# Fitting a nanobody to a DUF4325 domain-containing protein

The nanobody covers a largely helical surface, bordered by loops, on a DUF4325 domain-containing protein from Bacillota. Every structure and outcome here is computed, and none has been measured.

Target sequence: MIIKIKDFAQGDTAVSYEEGRKCYDLMKEGLNRGEKIVLDFNDVKYVITAFLNPVIGDAILNYDKNIMNKIDINNASTDIIEKIKLVKEGALIKREDLDE

Starting nanobody: QVQLVESGGGLVQPGGSLRLSCAASGFTLSNYPMNWVRQPPGKGLEWVSGIMNDGSSATYADSVEGRFTIIRDNDKKMVYLQMTSLKTEDTAVYYCAREPGPFDKDPYSDFDVEGQGTQVTVSS

Predicted starting complex, target first:
Amino acid sequence: MIIKIKDFAQGDTAVSYEEGRKCYDLMKEGLNRGEKIVLDFNDVKYVITAFLNPVIGDAILNYDKNIMNKIDINNASTDIIEKIKLVKEGALIKREDLDE
Amino acid sequence: QVQLVESGGGLVQPGGSLRLSCAASGFTLSNYPMNWVRQPPGKGLEWVSGIMNDGSSATYADSVEGRFTIIRDNDKKMVYLQMTSLKTEDTAVYYCAREPGPFDKDPYSDFDVEGQGTQVTVSS
Repeated sequence: MIIKIKDFAQGDTAVSYEEGRKCYDLMKEGLNRGEKIVLDFNDVKYVITAFLNPVIGDAILNYDKNIMNKIDINNASTDIIEKIKLVKEGALIKREDLDE
Repeated sequence: QVQLVESGGGLVQPGGSLRLSCAASGFTLSNYPMNWVRQPPGKGLEWVSGIMNDGSSATYADSVEGRFTIIRDNDKKMVYLQMTSLKTEDTAVYYCAREPGPFDKDPYSDFDVEGQGTQVTVSS
């Protein structure tokens, strides 16, 4: 399943939690079928972690800790990749606390 | 504790300038992208500008592009908003915001607003 992040952005920026939630709802359809997800950041120049929290964070919290093996990131700038890493690391720490 | 303290607001006439300051403490500022958001009277929060953790790029809402400049000083743990050519529509409380993580108190908001904000009033 290929998801174009630009479809959830205003112009070339993804700065809305609500649009991130809508993106995650679409991802769940593919993840629940065991499909790989490709998140395509083509034509997206700016993203906040509030958008990424449902897309990356909730995926890690609500699926298994290895769910990122099913999620590929394409065409993301270095800045966006670093924000994805921040959200991923935070969600993995929170998941470890819950598994205790 | 994460703290963001905004200052530098005030009353200015249209066409005027202000420089807002945000003092950050309780976290390593250089690890976080930072934003300015504002709340006009009777309205919700509106994104104004964002800057990457190392200052390598800055992005602006269309309504302020060309008039506002976001600046960070990681050594002094400060973020600034240089505002010029101010308009009455810029009247708002301005907040410095850290982007929320998935385990933050309110991960469902667009921005993590921790400070009291600083009032900017543009009026003749």

Numbering is sequential along each chain and follows no antibody scheme. At the start, the binder's N35, W47 and T59 gather around target Y46, while M52 and S57 meet target D79. The long CDR3 loop, including binder residues 99 to 111, reaches target Y17, Y46, I48, T49, N53 and the helical stretch from K83 to K94. Each design mutates the incumbent, the best binder so far, and is compared with it.

## 1. P102R+D110N

With P102R+D110N, the complex is predicted to stay about as stable as before. Proline rests against target V87, G90 and A91, whereas arginine only brushes G90 and I93. Binder N110 preserves the hydrogen bond to the backbone of target Y17, and binder F103 gains contact with target N53, perhaps offsetting the lost packing. The start remains the incumbent.

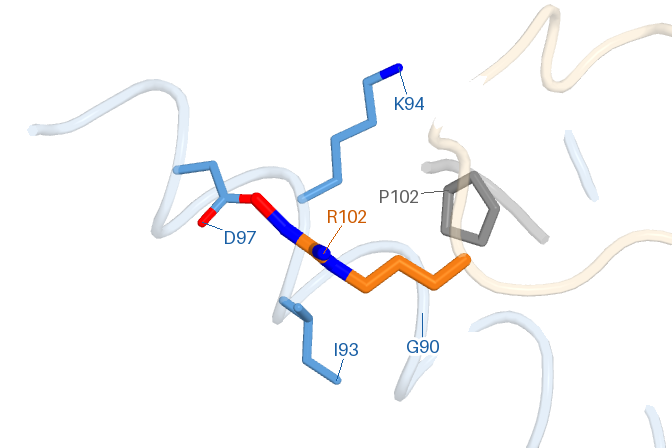
P102R near target G90, I93 and K94, with the old binder laid onto the new pose, the old side chain gray, the new one orange and target residues blue. Only one of the repeated predictions is pictured each time, with dashes for its possible hydrogen bonds; the text goes by what most predictions agree on, which may be fewer bonds.

## 2. T59N+D110E

T59N+D110E seems not to matter for predicted binding. Binder N59 lies against target Y46 as threonine does, and the longer E110 keeps the backbone hydrogen bond to target Y17 while adding packing there. Elsewhere, binder Y108 gains a contact as P102 and F103 lose some. Neither mutation is kept.

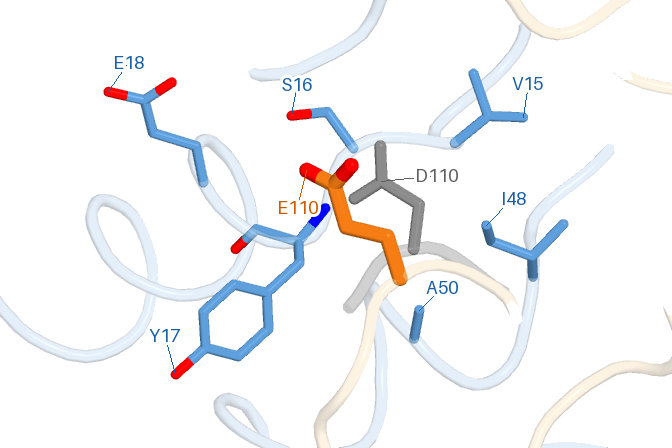
D110E beside target S16, Y17 and I48.

## 3. G50L+F103H

The G50L+F103H variant is predicted to bind less tightly than the incumbent. Beforehand, binder G50 grazes target Y46, and F103 leans on target G90 and K94. The variant cannot be placed reliably on the target, so contacts cannot explain the loss or assign it to either mutation. Both are dropped.

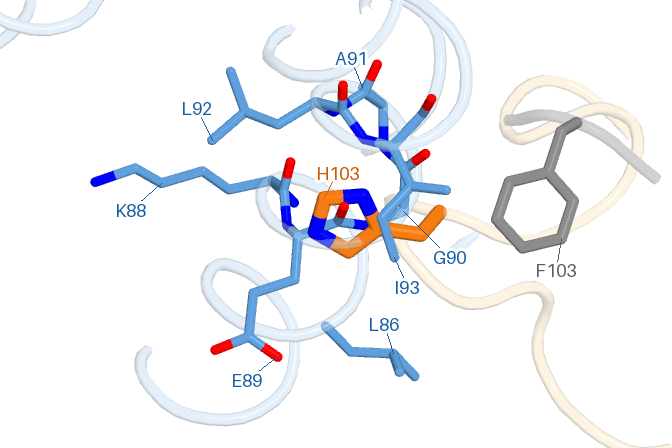
F103H, with the variant laid onto the earlier pose, near target G90, A91 and I93.

## 4. N53D+S109E

After N53D+S109E, the modelled complex holds about as well as before. Binder position 53 goes from a glancing contact with target E82 to placing a like charge beside it, with no evident penalty. Binder position 109 stays peripheral, just reaching target A50. The incumbent stands.

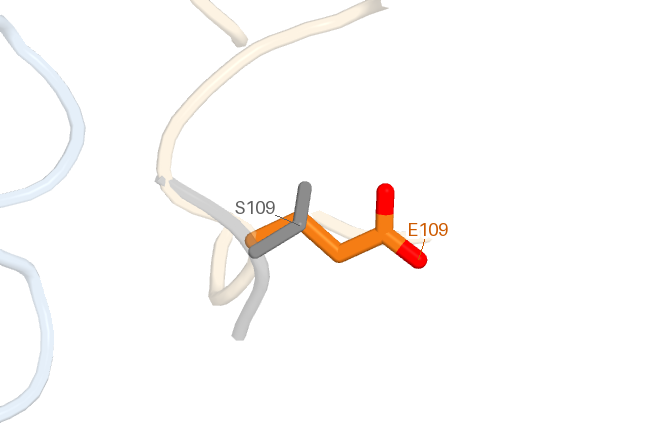
S109E, with no target residue close enough to be drawn.

## 5. P100H

P100H seems to help predicted binding. Proline makes backbone hydrogen bonds to target T49 and N53 and touches A50, while histidine retains only the bond to T49. Binder P102 and F103 also lose contact with target V87 and K94, respectively, so the contacts do not explain the gain. This design becomes the incumbent.

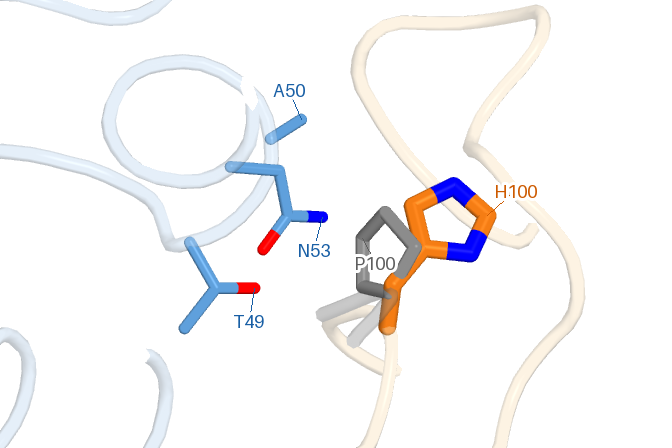
P100H beside target T49, A50 and N53.

## 6. S109I+D110L

The S109I+D110L variant is expected to hold the target less tightly than the incumbent does. Binder S109 hardly meets the target, but D110 touches target S16 and hydrogen-bonds to the Y17 backbone. A leucine side chain cannot make that bond, a plausible cost, although no trustworthy pose is available to check it. Both mutations are discarded.

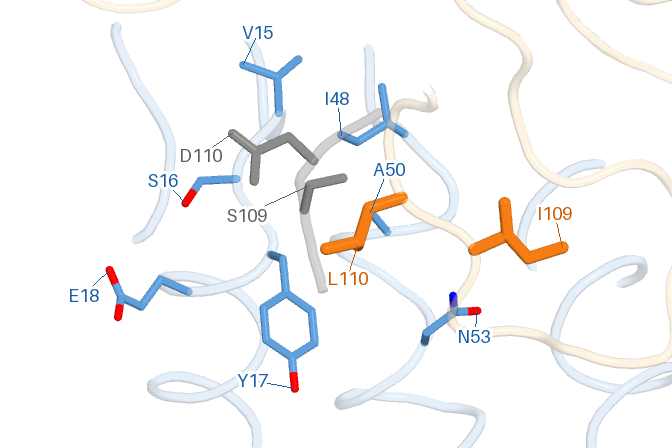
S109I+D110L, with the variant laid onto the earlier pose, near target S16, Y17 and A50.

## 7. F103Y+Y108E

Owing to F103Y+Y108E, the predicted complex strengthens. In the incumbent, binder F103 contacts only target I93. Tyrosine instead settles among target N53, G57, L61, G90, A91 and K94 and hydrogen-bonds to D58, suiting a site that offers both packing surface and a partner for its hydroxyl. Binder D104 gains a backbone hydrogen bond to target N53, and K105 meets target L61.

Binder position 108 goes from no stable contact to skimming target Y17. Tyrosine therefore looks the likelier contributor, though no design separates the two mutations. Both are carried forward.

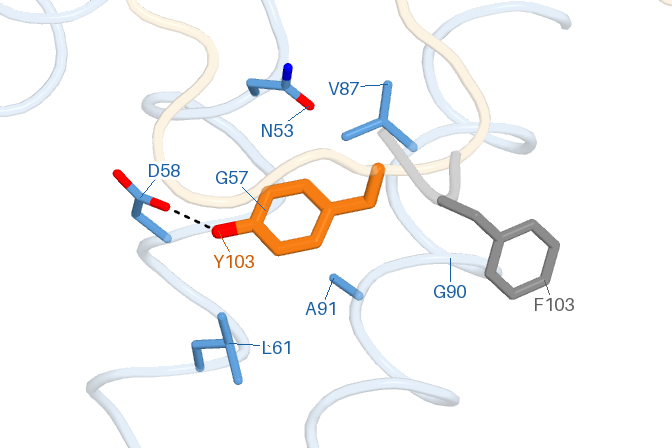
F103Y, with the old binder laid onto the new pose, among target N53, D58, L61 and G90.

## 8. D110T

D110T seems to hurt predicted binding. Threonine rests against target I48 but gives up aspartate's hydrogen bond to the backbone of target Y17. Asparagine and glutamate both keep that bond, suggesting that the position needs an acceptor with enough reach. D110 stays.

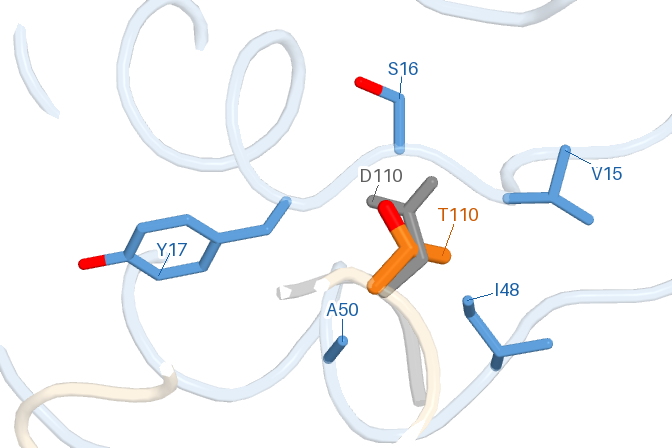
D110T beside target S16, Y17 and I48.

## 9. D104E

The D104E variant is computed to bind about as tightly as the incumbent. This position hydrogen-bonds to target N53 through its own backbone, which probably explains why a longer side chain matters little. Binder D106 now lies near the like charge of target D58, without apparent cost. The mutation is not kept.

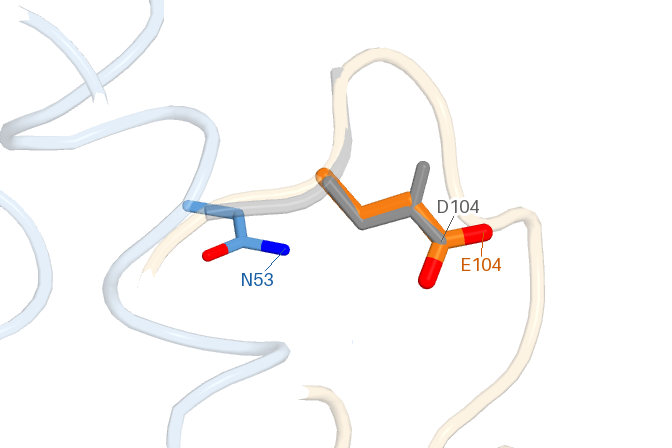
D104E beside target N53.

## 10. T59A

With T59A, the predicted strength of the complex is essentially unchanged. Threonine touches target K45 and Y46, while alanine keeps only Y46, and binder Y60 loses its backbone hydrogen bond to K45. As asparagine is also tolerated, position 59 appears permissive. The incumbent remains.

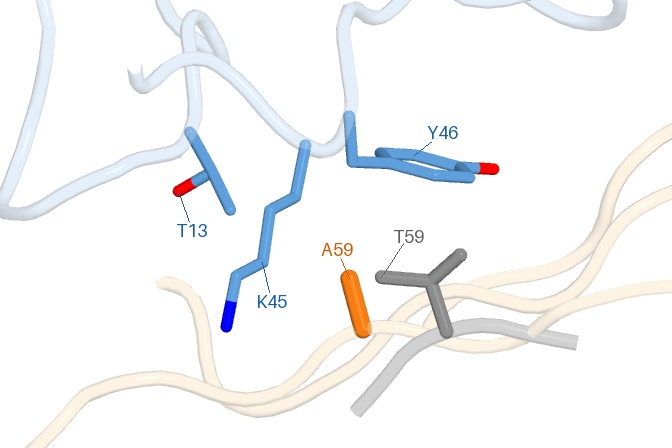
T59A near target T13, K45 and Y46.

## 11. P107V+D112A

P107V+D112A seems to make little difference to computed binding. Valine keeps proline's contact with target Y17, adds a backbone hydrogen bond to it, and reaches target A50 and N53. Binder position 112 has no lasting contact in either form. The contacts leave the lack of improvement unexplained, and neither mutation is retained.

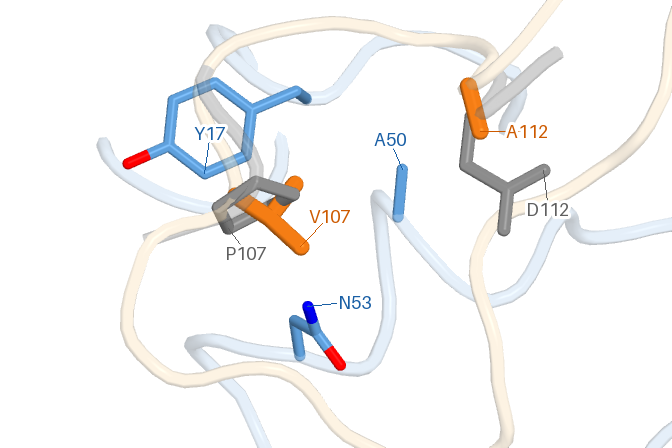
P107V+D112A with target Y17, A50 and N53.

## 12. D110S+F111M

The D110S+F111M variant is predicted to bind far less tightly than the incumbent. Serine loses the bond to the target Y17 backbone and only grazes A50, while methionine takes over phenylalanine's contact with target I48. Farther away, binder N35 loses its hydrogen bond to target Y46, and binder Y60 and D62 release target K45. The disturbance seems to spread across the interface, and the pair is rejected.

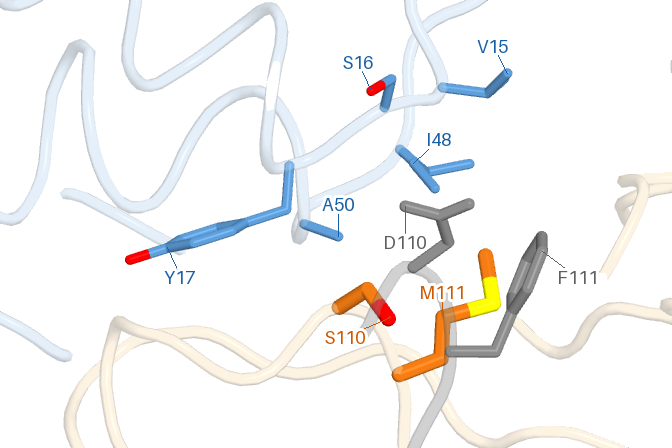
D110S+F111M near target Y17, I48 and A50.

## 13. P33F+N53R

Owing to P33F+N53R, the modelled complex strengthens greatly. Proline touches only target K83, whereas the larger phenylalanine spans T49, K83 and L86. Binder position 53, previously without a steady partner, forms a salt bridge with target E82, and binder M52 shifts from target K83 to E82. Broader packing and complementary charge may both contribute, and both mutations enter the incumbent.

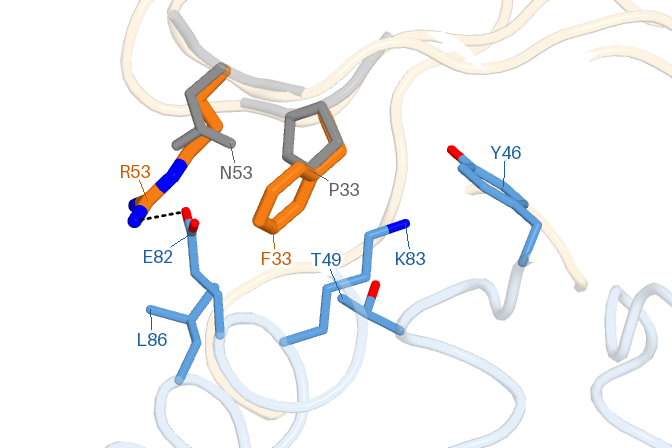
P33F+N53R with target T49, E82, K83 and L86.

## 14. F33P+S109R

F33P+S109R seems to hurt predicted binding severely. Restoring proline gives up target T49 and L86, leaving only K83, and binder N35, M52 and P107 each lose a packing contact, though M52 regains K83. Binder R109, like serine, scarcely reaches target Y17 and A50. This points to the missing ring, but a cost from arginine cannot be excluded. The incumbent stands.

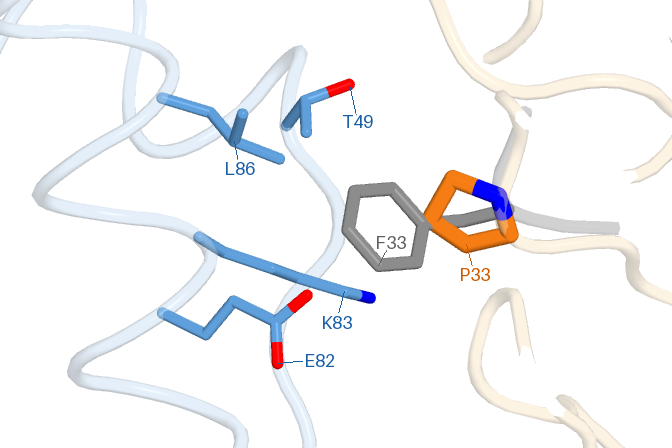
F33P near target T49, K83 and L86.

## 15. N35F+E99Q

The N35F+E99Q variant is expected to bind much less tightly than the incumbent. Phenylalanine loses asparagine's hydrogen bond to target Y46 and hardly contacts it. Glutamine preserves glutamate's hydrogen bonds to target Y46 and T49 but, being neutral, loses the salt bridge to K83. Binder P107 and F111 also lose packing. Either mutation could be responsible, and both are dropped.

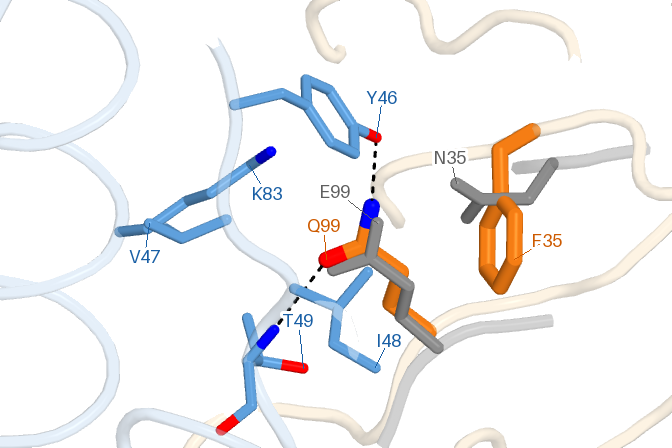
N35F+E99Q with target Y46, I48, T49 and K83.

## 16. M52R+P102M

Owing to M52R+P102M, the predicted complex weakens. Arginine trades packing against target D79 and E82 for a salt bridge to D79. Binder M102 keeps target G90 but exchanges L86 for E89. Binder F33 loses target T49, and P107 loses target N53, while Y103 and D110 each gain a contact. The lost packing may outweigh the gains, and neither mutation is kept.

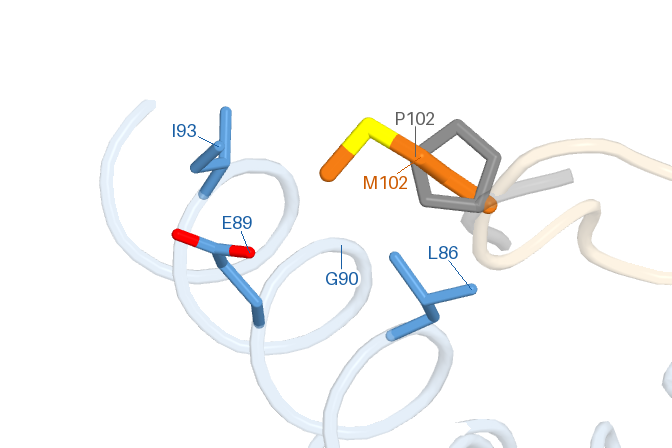
P102M near target L86, E89 and G90.

## The best design and what the target favors

Design 13 is the best overall, with far better predicted binding than the start. It carries P33F+N53R+P100H+F103Y+Y108E.

Final nanobody: QVQLVESGGGLVQPGGSLRLSCAASGFTLSNYFMNWVRQPPGKGLEWVSGIMRDGSSATYADSVEGRFTIIRDNDKKMVYLQMTSLKTEDTAVYYCAREHGPYDKDPESDFDVEGQGTQVTVSS

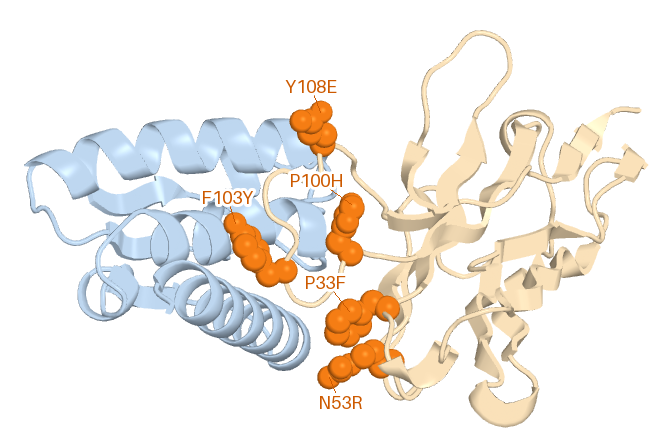
The whole final complex, with the target pale blue, the binder pale orange and side chains that differ from the start as orange spheres.

The predictions favor aromatic side chains against the target's helices: phenylalanine at binder position 33, spanning target T49, K83 and L86, and tyrosine at 103, combining broad packing with a hydrogen bond to target D58. They arrive alongside binder R53, which pairs with target E82, and E108, which ends up against target Y17, so individual credit remains an inference. Histidine is favored over proline at binder position 100, for reasons the contacts do not reveal.

They also favor preserving the polar anchors: binder N35 and E99 at target Y46, the charge of E99 at target K83, and an acceptor at binder position 110 that reaches the target Y17 backbone, with F111 covering target I48. Binder positions 59, 104 and 107 tolerate the substitutions tried. The changes to avoid are short hydroxyl or hydrophobic side chains at 110, loss of the ring at 33 and, more tentatively, mutations that disturb the packing of binder M52 and P102, even when they add a salt bridge.